# Fitting a nanobody to an archaeal PIN domain

How can a binder grip a surface crowded with charges, where water competes for every polar group? This site, on a PIN domain-containing protein from Candidatus Bathyarchaeota archaeon, mixes acidic and basic side chains with leucines and tyrosines across helices and loops. The binder is a 122-residue nanobody.

Target sequence: MNGKSVYLDTSSLLKRYLEEKGSQVVDKVYEESEKGNIKAVFSIWNVGEALGVLDRYRRRNLLSSEDFDTAVKGLISESMKMSRLGSMEILPISSTSLVESWLLVLKHQIYVADALQISSSKESQCTLFLGADSKLIQAAIKEKLNAVNIETEPQDAINLLNSV

Starting nanobody: QVQLQESGGGLVQAGGSLRLSCAASGSISNIKLMGWYRQAPGKEREFVATIVGVDITKYADSVKGRFTISRDNAKNTVYLQMNSLKPEDTAVYYCAVSRRSIVLKISDIAYWGQGTQVTVSS

Predicted complex (target, then binder):
Amino acid sequence: MNGKSVYLDTSSLLKRYLEEKGSQVVDKVYEESEKGNIKAVFSIWNVGEALGVLDRYRRRNLLSSEDFDTAVKGLISESMKMSRLGSMEILPISSTSLVESWLLVLKHQIYVADALQISSSKESQCTLFLGADSKLIQAAIKEKLNAVNIETEPQDAINLLNSV
Amino acid sequence: QVQLQESGGGLVQAGGSLRLSCAASGSISNIKLMGWYRQAPGKEREFVATIVGVDITKYADSVKGRFTISRDNAKNTVYLQMNSLKPEDTAVYYCAVSRRSIVLKISDIAYWGQGTQVTVSS
């Protein structure tokens, strides 16, 4: 373990493949992971959520079928490559993280998928939690995670990546 | 940071042709998409054409069949060949790049050139 693990929520993960606010922060995560300075982390649940979001964009005509295929292929192939190289860890859903997520739902009144991301980050001992949803970030902070909203505070995230 | 330098604009008669160029420099190793956008006086900036890699191209309906986008990866340069120009093509043309293959909104693009004026007289 190289001791620096950065959790990406679903919205952050998608910013790797769609040009959005905060994409430059996610690029920094992937660059530093490929250099071996950090490890990018997310849950297998995040893959399913990302596919759902991309499919919804396609069904709402925000993405063409070709762009949908390109984004899905990029997500899967890059994640498999980086995981194989040790630059990325895709977490399974453990019983411990799942049960903790139920408690986090009740404690913070957040959606269970968001709670699972928090519990997964804690179980993996991630040193930084990146997201784009203010409610998720606030709950993560209350859970003592070092969490940053990469759309509203991208420079803070970059600064933490340089110091992690 | 990425710096973009456009060239090739100017004044041309309707039916004529122009070739725009845009050279990218700086932190360019991971650029996937290069493209052209334009802004006519009093209008919002609009999509013209994009290229991903060397062969995946997209065009606005208004320019299909008349404009051709191409890319020289060795020079990190994107080109827009504009044929059969019409007065409606008059605009400032902007080069843009992205490290992603997909742009949902023009407002999310981070890297733009300064623009080059294209004027098509009747």

All structures and outcomes here come from computation, not from measurement. Numbering runs sequentially along each chain, without an antibody scheme. Every substitution is in the nanobody, and each trial is compared with the parent, the best design so far.

## Trial 1: p.Ser98Thr and p.Arg100Ser

As far as binding the target goes, p.Ser98Thr with p.Arg100Ser is predicted to be detrimental. In the parent's CDR3, Ser98 hydrogen-bonds to target Glu19, while Arg100 lies along target Arg16 through Glu19 and forms salt bridges with Glu19 and Asp27. The variant has no reliable pose. Serine may be too short to replace arginine, although the branched threonine could also contribute. The parent stays.

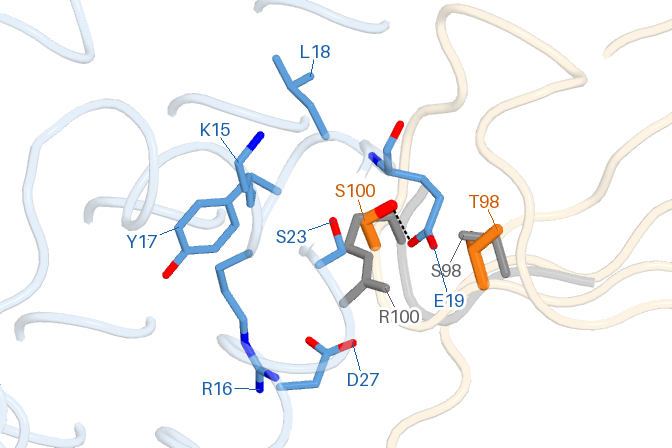
Substitutions p.Arg100Ser and p.Ser98Thr near target Arg16, Glu19 and Asp27, with old side chains gray, new ones orange and target residues blue. Each close-up shows one of several predicted models, with close polar atoms joined by dashes; only those that persist from model to model count as bonds in the text.

## Trial 2: p.Lys58Glu and p.Asp108Glu

The mutant carrying p.Lys58Glu and p.Asp108Glu is classified as affinity-reducing by prediction. The parent's Lys58, in CDR2, forms a salt bridge with target Asp67, and its CDR3 Asp108 rests against target Glu20. The variant cannot be placed with confidence. Putting an acid opposite Asp67 plausibly turns attraction into repulsion, but neither change is tested alone. Both are dropped.

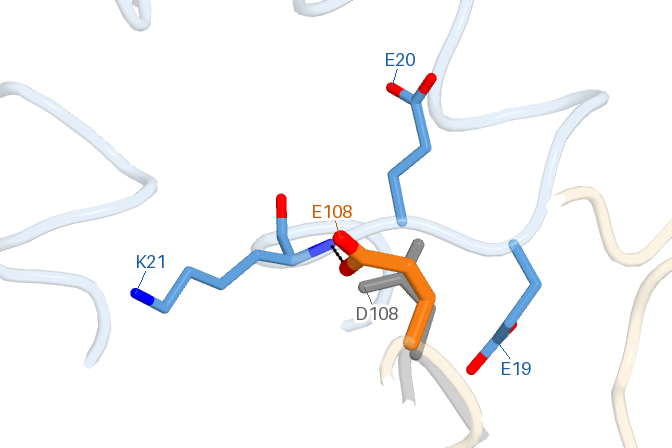
Substitution p.Asp108Glu with target Glu19, Glu20 and Lys21.

## Trial 3: p.Arg100Gln and p.Ala110Pro

Together, p.Arg100Gln and p.Ala110Pro appear beneficial to modelled binding. Gln100 gives up arginine's salt bridges but still lies along target Arg16 through Glu19, and it hydrogen-bonds to Asp27. Later in CDR3, Pro110 packs against target Glu19, which alanine only grazed. Nanobody Arg99 gains contact with Asp27, while CDR1 Lys32 comes near the like-charged target Arg16.

A neutral amide may suit this mixed-charge patch, and proline may stiffen the loop. Whichever matters more, both enter the new parent.

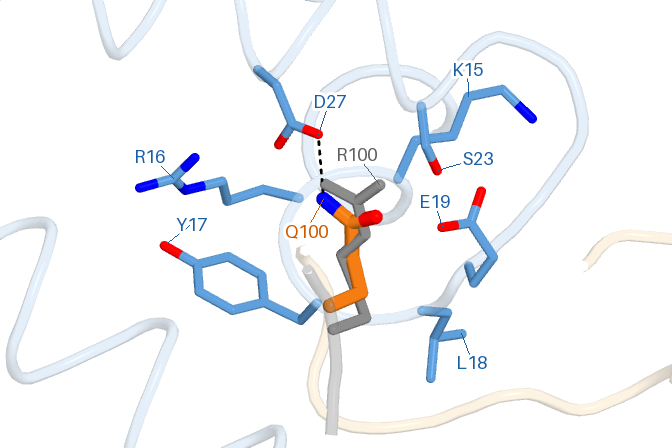
Substitution p.Arg100Gln beside target Arg16 through Glu19, Ser23 and Asp27.

## Trial 4: p.Ser101Leu

For binding the target, p.Ser101Leu is computed to be beneficial. Serine scarcely reached target Tyr17 and Thr70. Leucine packs against Thr70, and the backbones of nanobody residues 101 and 102 now hydrogen-bond to that of Tyr17. Nanobody Gln100 also reaches Ser23, and Lys58 packs against Asp67.

On the other side of the ledger, nanobody Arg99, Ile102 and Val103 lose contact with target Asp27, Ala71 and Glu19, respectively. The larger nonpolar side chain probably seats CDR3 better for backbone pairing. Leu101 is carried forward.

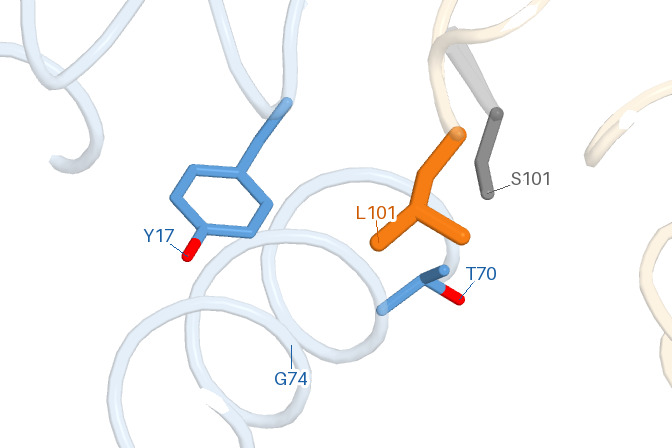
Substitution p.Ser101Leu with target Tyr17, Thr70 and Gly74.

## Trial 5: p.Gln100Arg and p.Ile102Phe

The p.Gln100Arg, p.Ile102Phe mutant has a predicted classification of strongly affinity-reducing. The parent's Gln100 bonds to target Asp27, while its Ile102 pairs with the backbone of Tyr17 and Glu19 and packs against Leu18, Asp67 and Thr70. No dependable pose emerges for the variant. Arginine was accommodated in the starting design, so suspicion leans toward the bulky phenylalanine. The parent is unchanged.

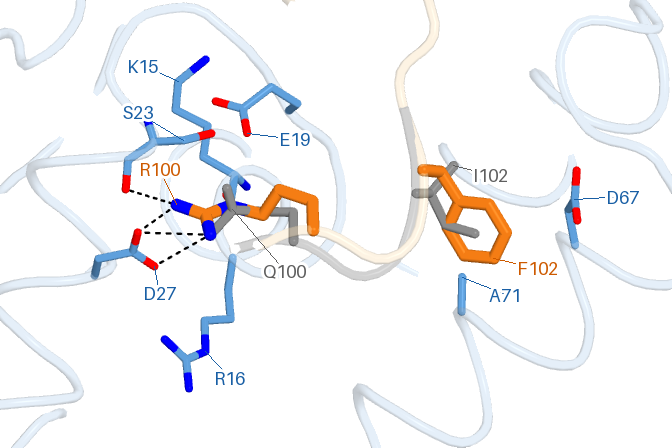
Substitutions p.Gln100Arg and p.Ile102Phe with target Arg16, Glu19, Asp27, Asp67 and Ala71.

## Trial 6: p.Ser98Ala, p.Asp108Asn and p.Pro110Ala

In combination, p.Ser98Ala, p.Asp108Asn and p.Pro110Ala appear highly detrimental to predicted binding. All three parent residues touch target Glu19, Ser98 through a hydrogen bond and the others through packing. The variant's placement is uncertain. Removing both the serine hydroxyl and the proline ring may leave Glu19 poorly held. None of the changes is kept.

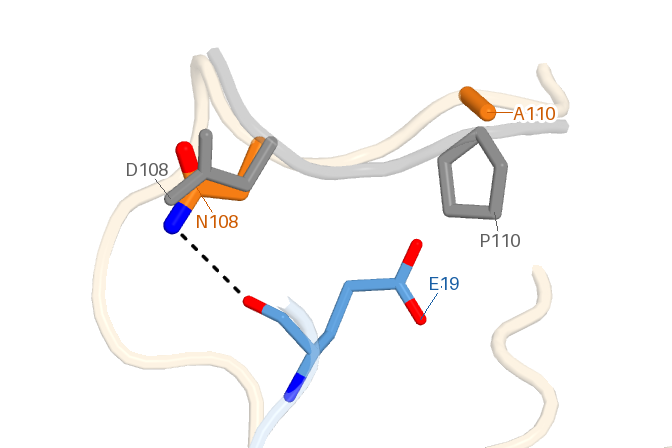
Substitutions p.Asp108Asn and p.Pro110Ala with target Glu19.

## Trial 7: p.Ile102Val and p.Ile109Phe

Where target binding is concerned, p.Ile102Val with p.Ile109Phe is expected to be beneficial. Val102 keeps the backbone bonds to target Tyr17 and Glu19 and the packing on Leu18 and Asp67, but lets go of Thr70. Nanobody Val103 regains contact with Glu19. Position 109 makes no lasting target contact with either residue.

Valine retains isoleucine's branching, which favors an extended backbone, in less space. The gain could come from that fit or from Phe109 shaping CDR3 indirectly. Both join the parent.

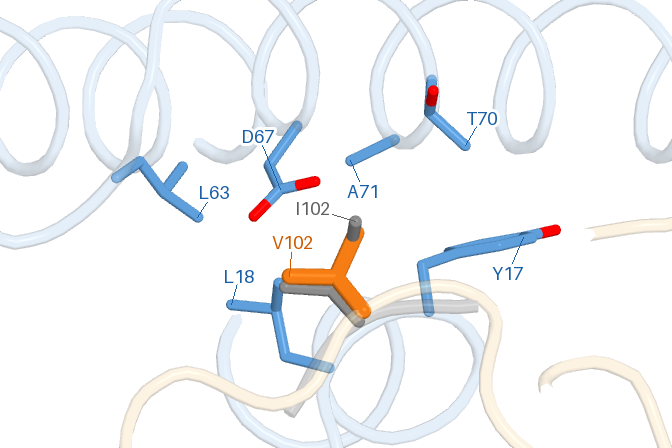
Substitution p.Ile102Val among target Tyr17, Leu18, Asp67 and Thr70.

## Trial 8: p.Gln100Asn and p.Val102Met

The mutant with p.Gln100Asn and p.Val102Met is computed to be sharply affinity-reducing. In the parent, Gln100 reaches target Ser23 and Asp27, and Val102 sits against Leu18. The variant yields no trustworthy complex. The shorter asparagine may fall short of Asp27, while the longer, flexible methionine may fit poorly beside Leu18. The parent stands.

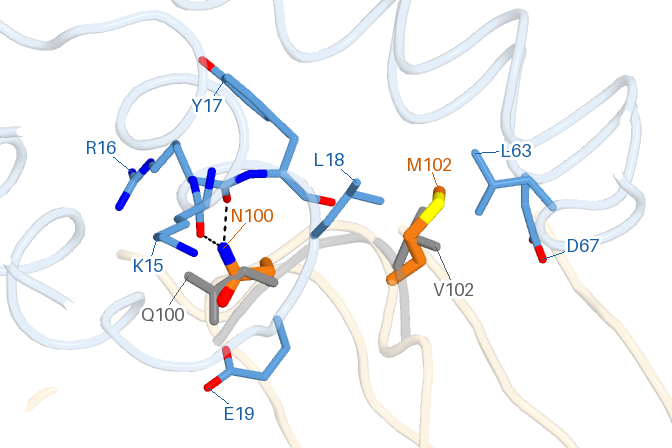
Substitutions p.Gln100Asn and p.Val102Met with target Arg16 through Glu19, Leu63 and Asp67.

## Trial 9: p.Leu104Phe, p.Asp108Ser and p.Pro110Ala

The set p.Leu104Phe, p.Asp108Ser and p.Pro110Ala appears very detrimental to modelled binding. The parent's CDR3 Leu104 occupies a hydrophobic patch of target Leu18, Tyr57 and Leu63. Its Pro110 packs against Glu19, which Asp108 only brushes. With the variant's pose unresolved, crowding by phenylalanine and loss of proline are both plausible causes. All three are discarded.

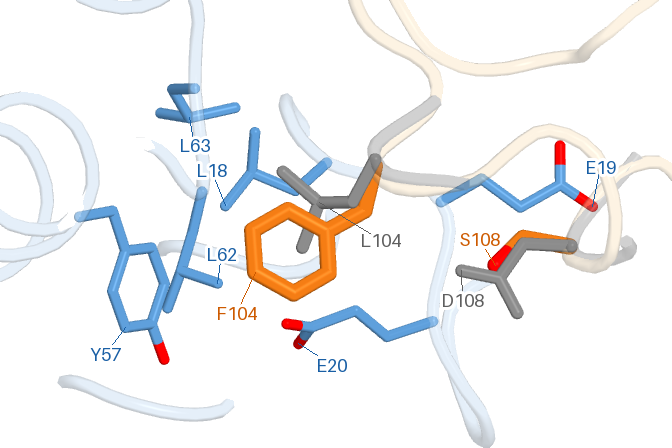
Substitutions p.Leu104Phe and p.Asp108Ser with target Leu18, Glu19, Tyr57 and Leu63.

## Trial 10: p.Val102Lys and p.Leu104Phe

For target binding, p.Val102Lys with p.Leu104Phe is predicted to be severely detrimental. Both parent residues touch target Leu18, and the variant finds no convincing pose. Although target Asp67 is nearby, lysine might have to bury its charge against nonpolar surface. Phenylalanine at 104 is again a suspect, but is not isolated. The parent is retained.

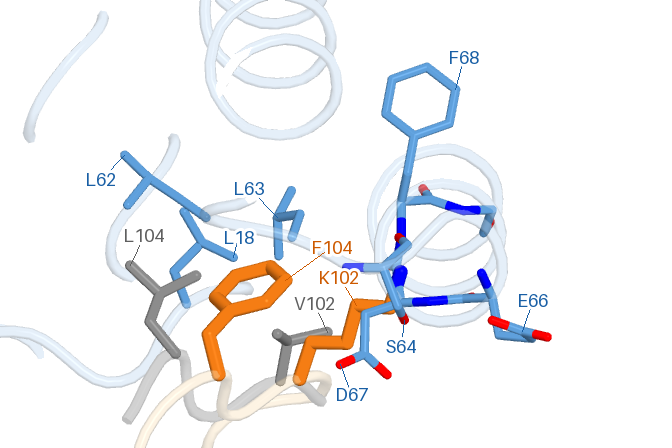
Substitutions p.Val102Lys and p.Leu104Phe, laid onto the parent's pose, with target Leu18, Leu63 and Asp67.

## Trial 11: p.Val102Ile and p.Pro110Gln

The p.Val102Ile, p.Pro110Gln mutant is classed as strongly affinity-reducing in the prediction. Ile102 preserves the backbone bonds and adds contact with target Thr70, and nanobody Leu101 gains packing on Tyr17. Gln110, however, hardly touches target Glu19, where proline packed.

These modest shifts do not explain so large a drop. Since earlier parents carried Ile102, losing proline's rigidity is the likelier cause, though this is an inference. Neither substitution is adopted.

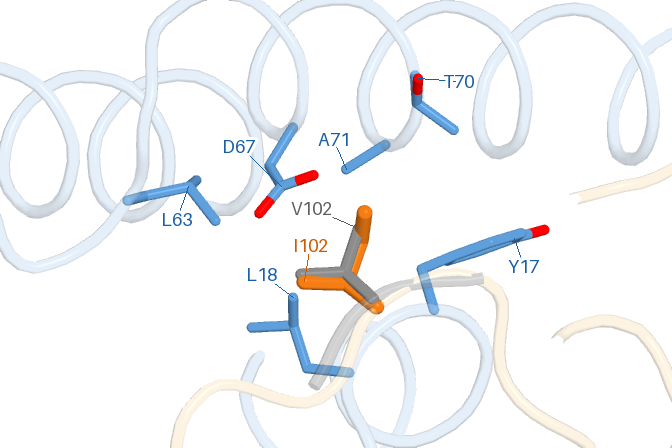
Substitution p.Val102Ile with target Tyr17, Leu18, Asp67 and Thr70.

## Trial 12: p.Val102Pro

On its own, p.Val102Pro appears highly detrimental to computed binding. Val102 pairs with the backbone of target Tyr17 and Glu19, whereas the variant has no credible pose. Proline lacks an amide hydrogen and restricts backbone angles, so it probably disrupts that pairing. Valine stays.

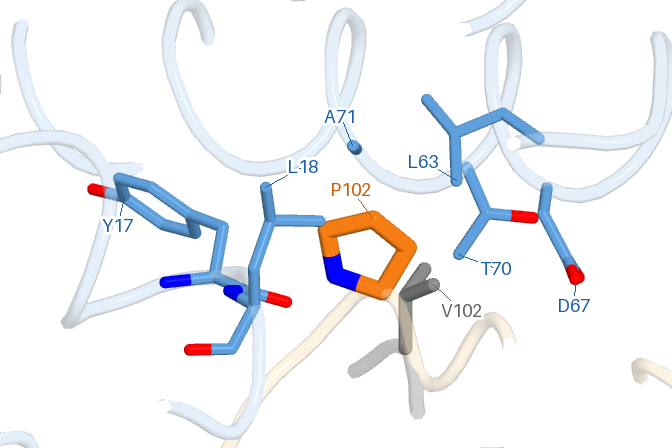
Substitution p.Val102Pro, laid onto the parent's pose, with target Tyr17, Leu18 and Asp67.

## Trial 13: p.Ile28Thr, p.Gly53Ser and p.Val54Lys

As far as predicted binding goes, the trio p.Ile28Thr, p.Gly53Ser and p.Val54Lys is beneficial. Position 28 lies in CDR1, and positions 53 and 54 in CDR2. None touches the target consistently before or after, so contacts do not account for the gain. These more polar residues may act through loop shape or solvent exposure. All three pass into the parent.

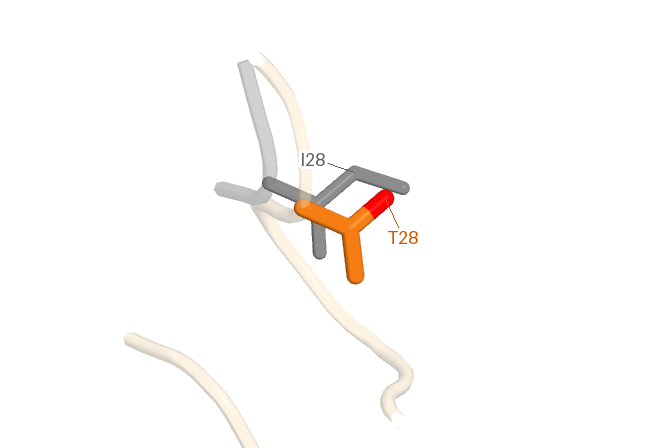
Substitution p.Ile28Thr, with no target residue close enough to be drawn.

## Trial 14: p.Lys32Thr and p.Leu104Ile

The mutant bearing p.Lys32Thr and p.Leu104Ile is predicted to be affinity-reducing. Thr32 removes a positive charge near target Arg16 and makes no persistent contact itself. Ile104 touches target Tyr57 and Leu63 as leucine did, and nanobody Gln100 gains a hydrogen bond to the Arg16 backbone. These contacts look favorable and leave the loss unexplained, though isoleucine's shape may fit less well. The parent remains.

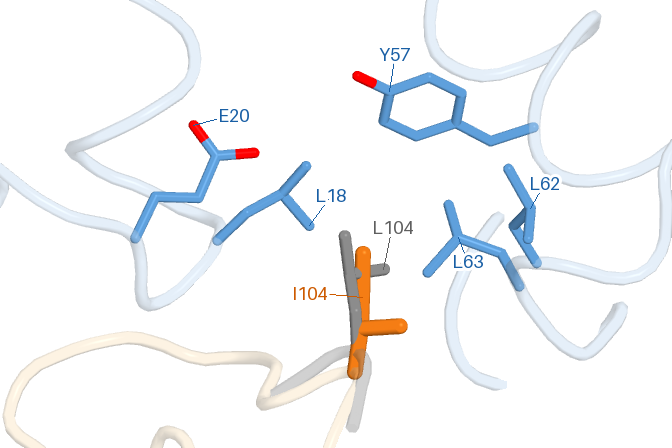
Substitution p.Leu104Ile with target Leu18, Tyr57 and Leu63.

## Trial 15: p.Gln100Glu and p.Leu101Ile

The pair p.Gln100Glu and p.Leu101Ile appears very detrimental to predicted binding. The parent's Gln100 bonds to target Asp27, and its Leu101 pairs with Tyr17 and packs on Thr70. The variant cannot be positioned reliably. Glutamate would likely be repelled by target Glu19 and Asp27, and isoleucine's branching might disturb the adjacent packing. Both are set aside.

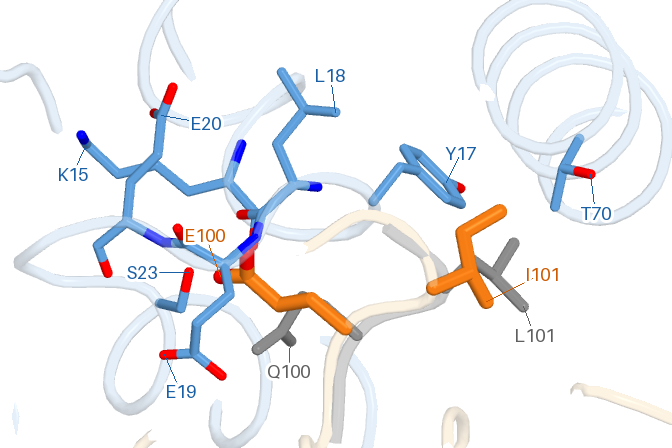
Substitutions p.Gln100Glu and p.Leu101Ile, laid onto the parent's pose, with target Tyr17, Glu19, Ser23 and Thr70.

## Trial 16: p.Asp108Lys

In terms of modelled binding, p.Asp108Lys is essentially neutral. Aspartate and lysine alike only skim target Glu19. Reversing a charge near an acid seems to accomplish little when the side chain is so loosely engaged. The parent keeps Asp108.

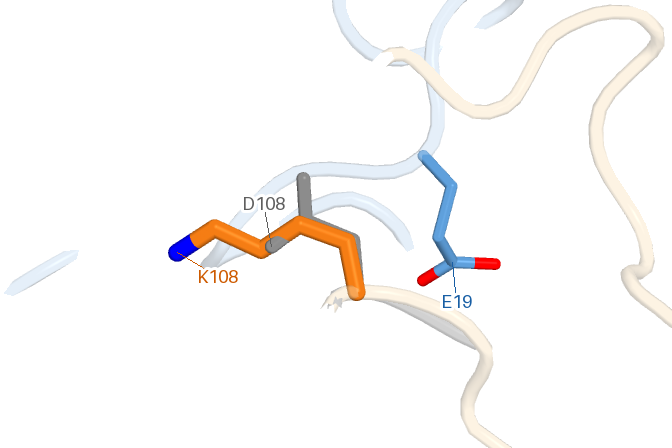
Substitution p.Asp108Lys with target Glu19.

## What this target wants from a binder

The best design is the one from trial 13. It carries p.Ile28Thr, p.Gly53Ser, p.Val54Lys, p.Arg100Gln, p.Ser101Leu, p.Ile102Val, p.Ile109Phe and p.Ala110Pro. Its interface is modelled with confidence, and its predicted binding is far better than that of the starting nanobody.

Final nanobody: QVQLQESGGGLVQAGGSLRLSCAASGSTSNIKLMGWYRQAPGKEREFVATIVSKDITKYADSVKGRFTISRDNAKNTVYLQMNSLKPEDTAVYYCAVSRQLVVLKISDFPYWGQGTQVTVSS

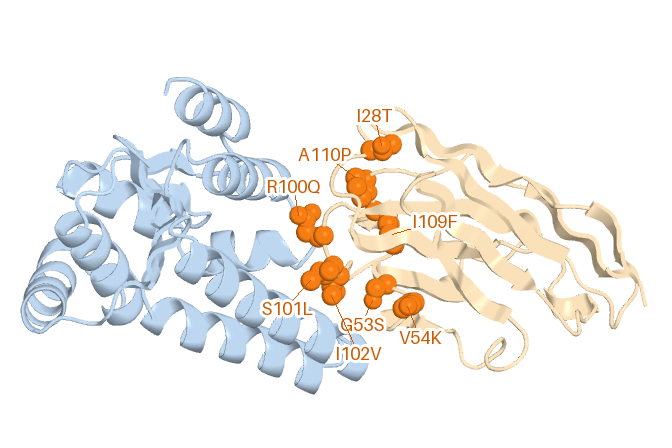
The whole final complex, with the target pale blue, the nanobody pale orange and side chains that differ from the start as orange spheres.

The predictions favor a CDR3 whose backbone at positions 101 and 102 pairs with target Tyr17 and Glu19. Around it they favor aliphatic side chains: leucine at 101 against Thr70, compact valine at 102 against Leu18, and leucine at 104 against Tyr57 and Leu63. Glutamine at 100 supplies a neutral hydrogen-bond donor for target Asp27. The nanobody's Ser98 hydroxyl, Val103 and Pro110 surround target Glu19, while its positive Lys58 meets Asp67. Position 108 accepts either charge.

The clearest thing to avoid is proline at 102. With less certainty, because they come only in combination with other changes, the predictions also disfavor large side chains at 102, phenylalanine or isoleucine at 104, short side chains at 100, acids at 58 or 100, and replacement of Ser98 or Pro110.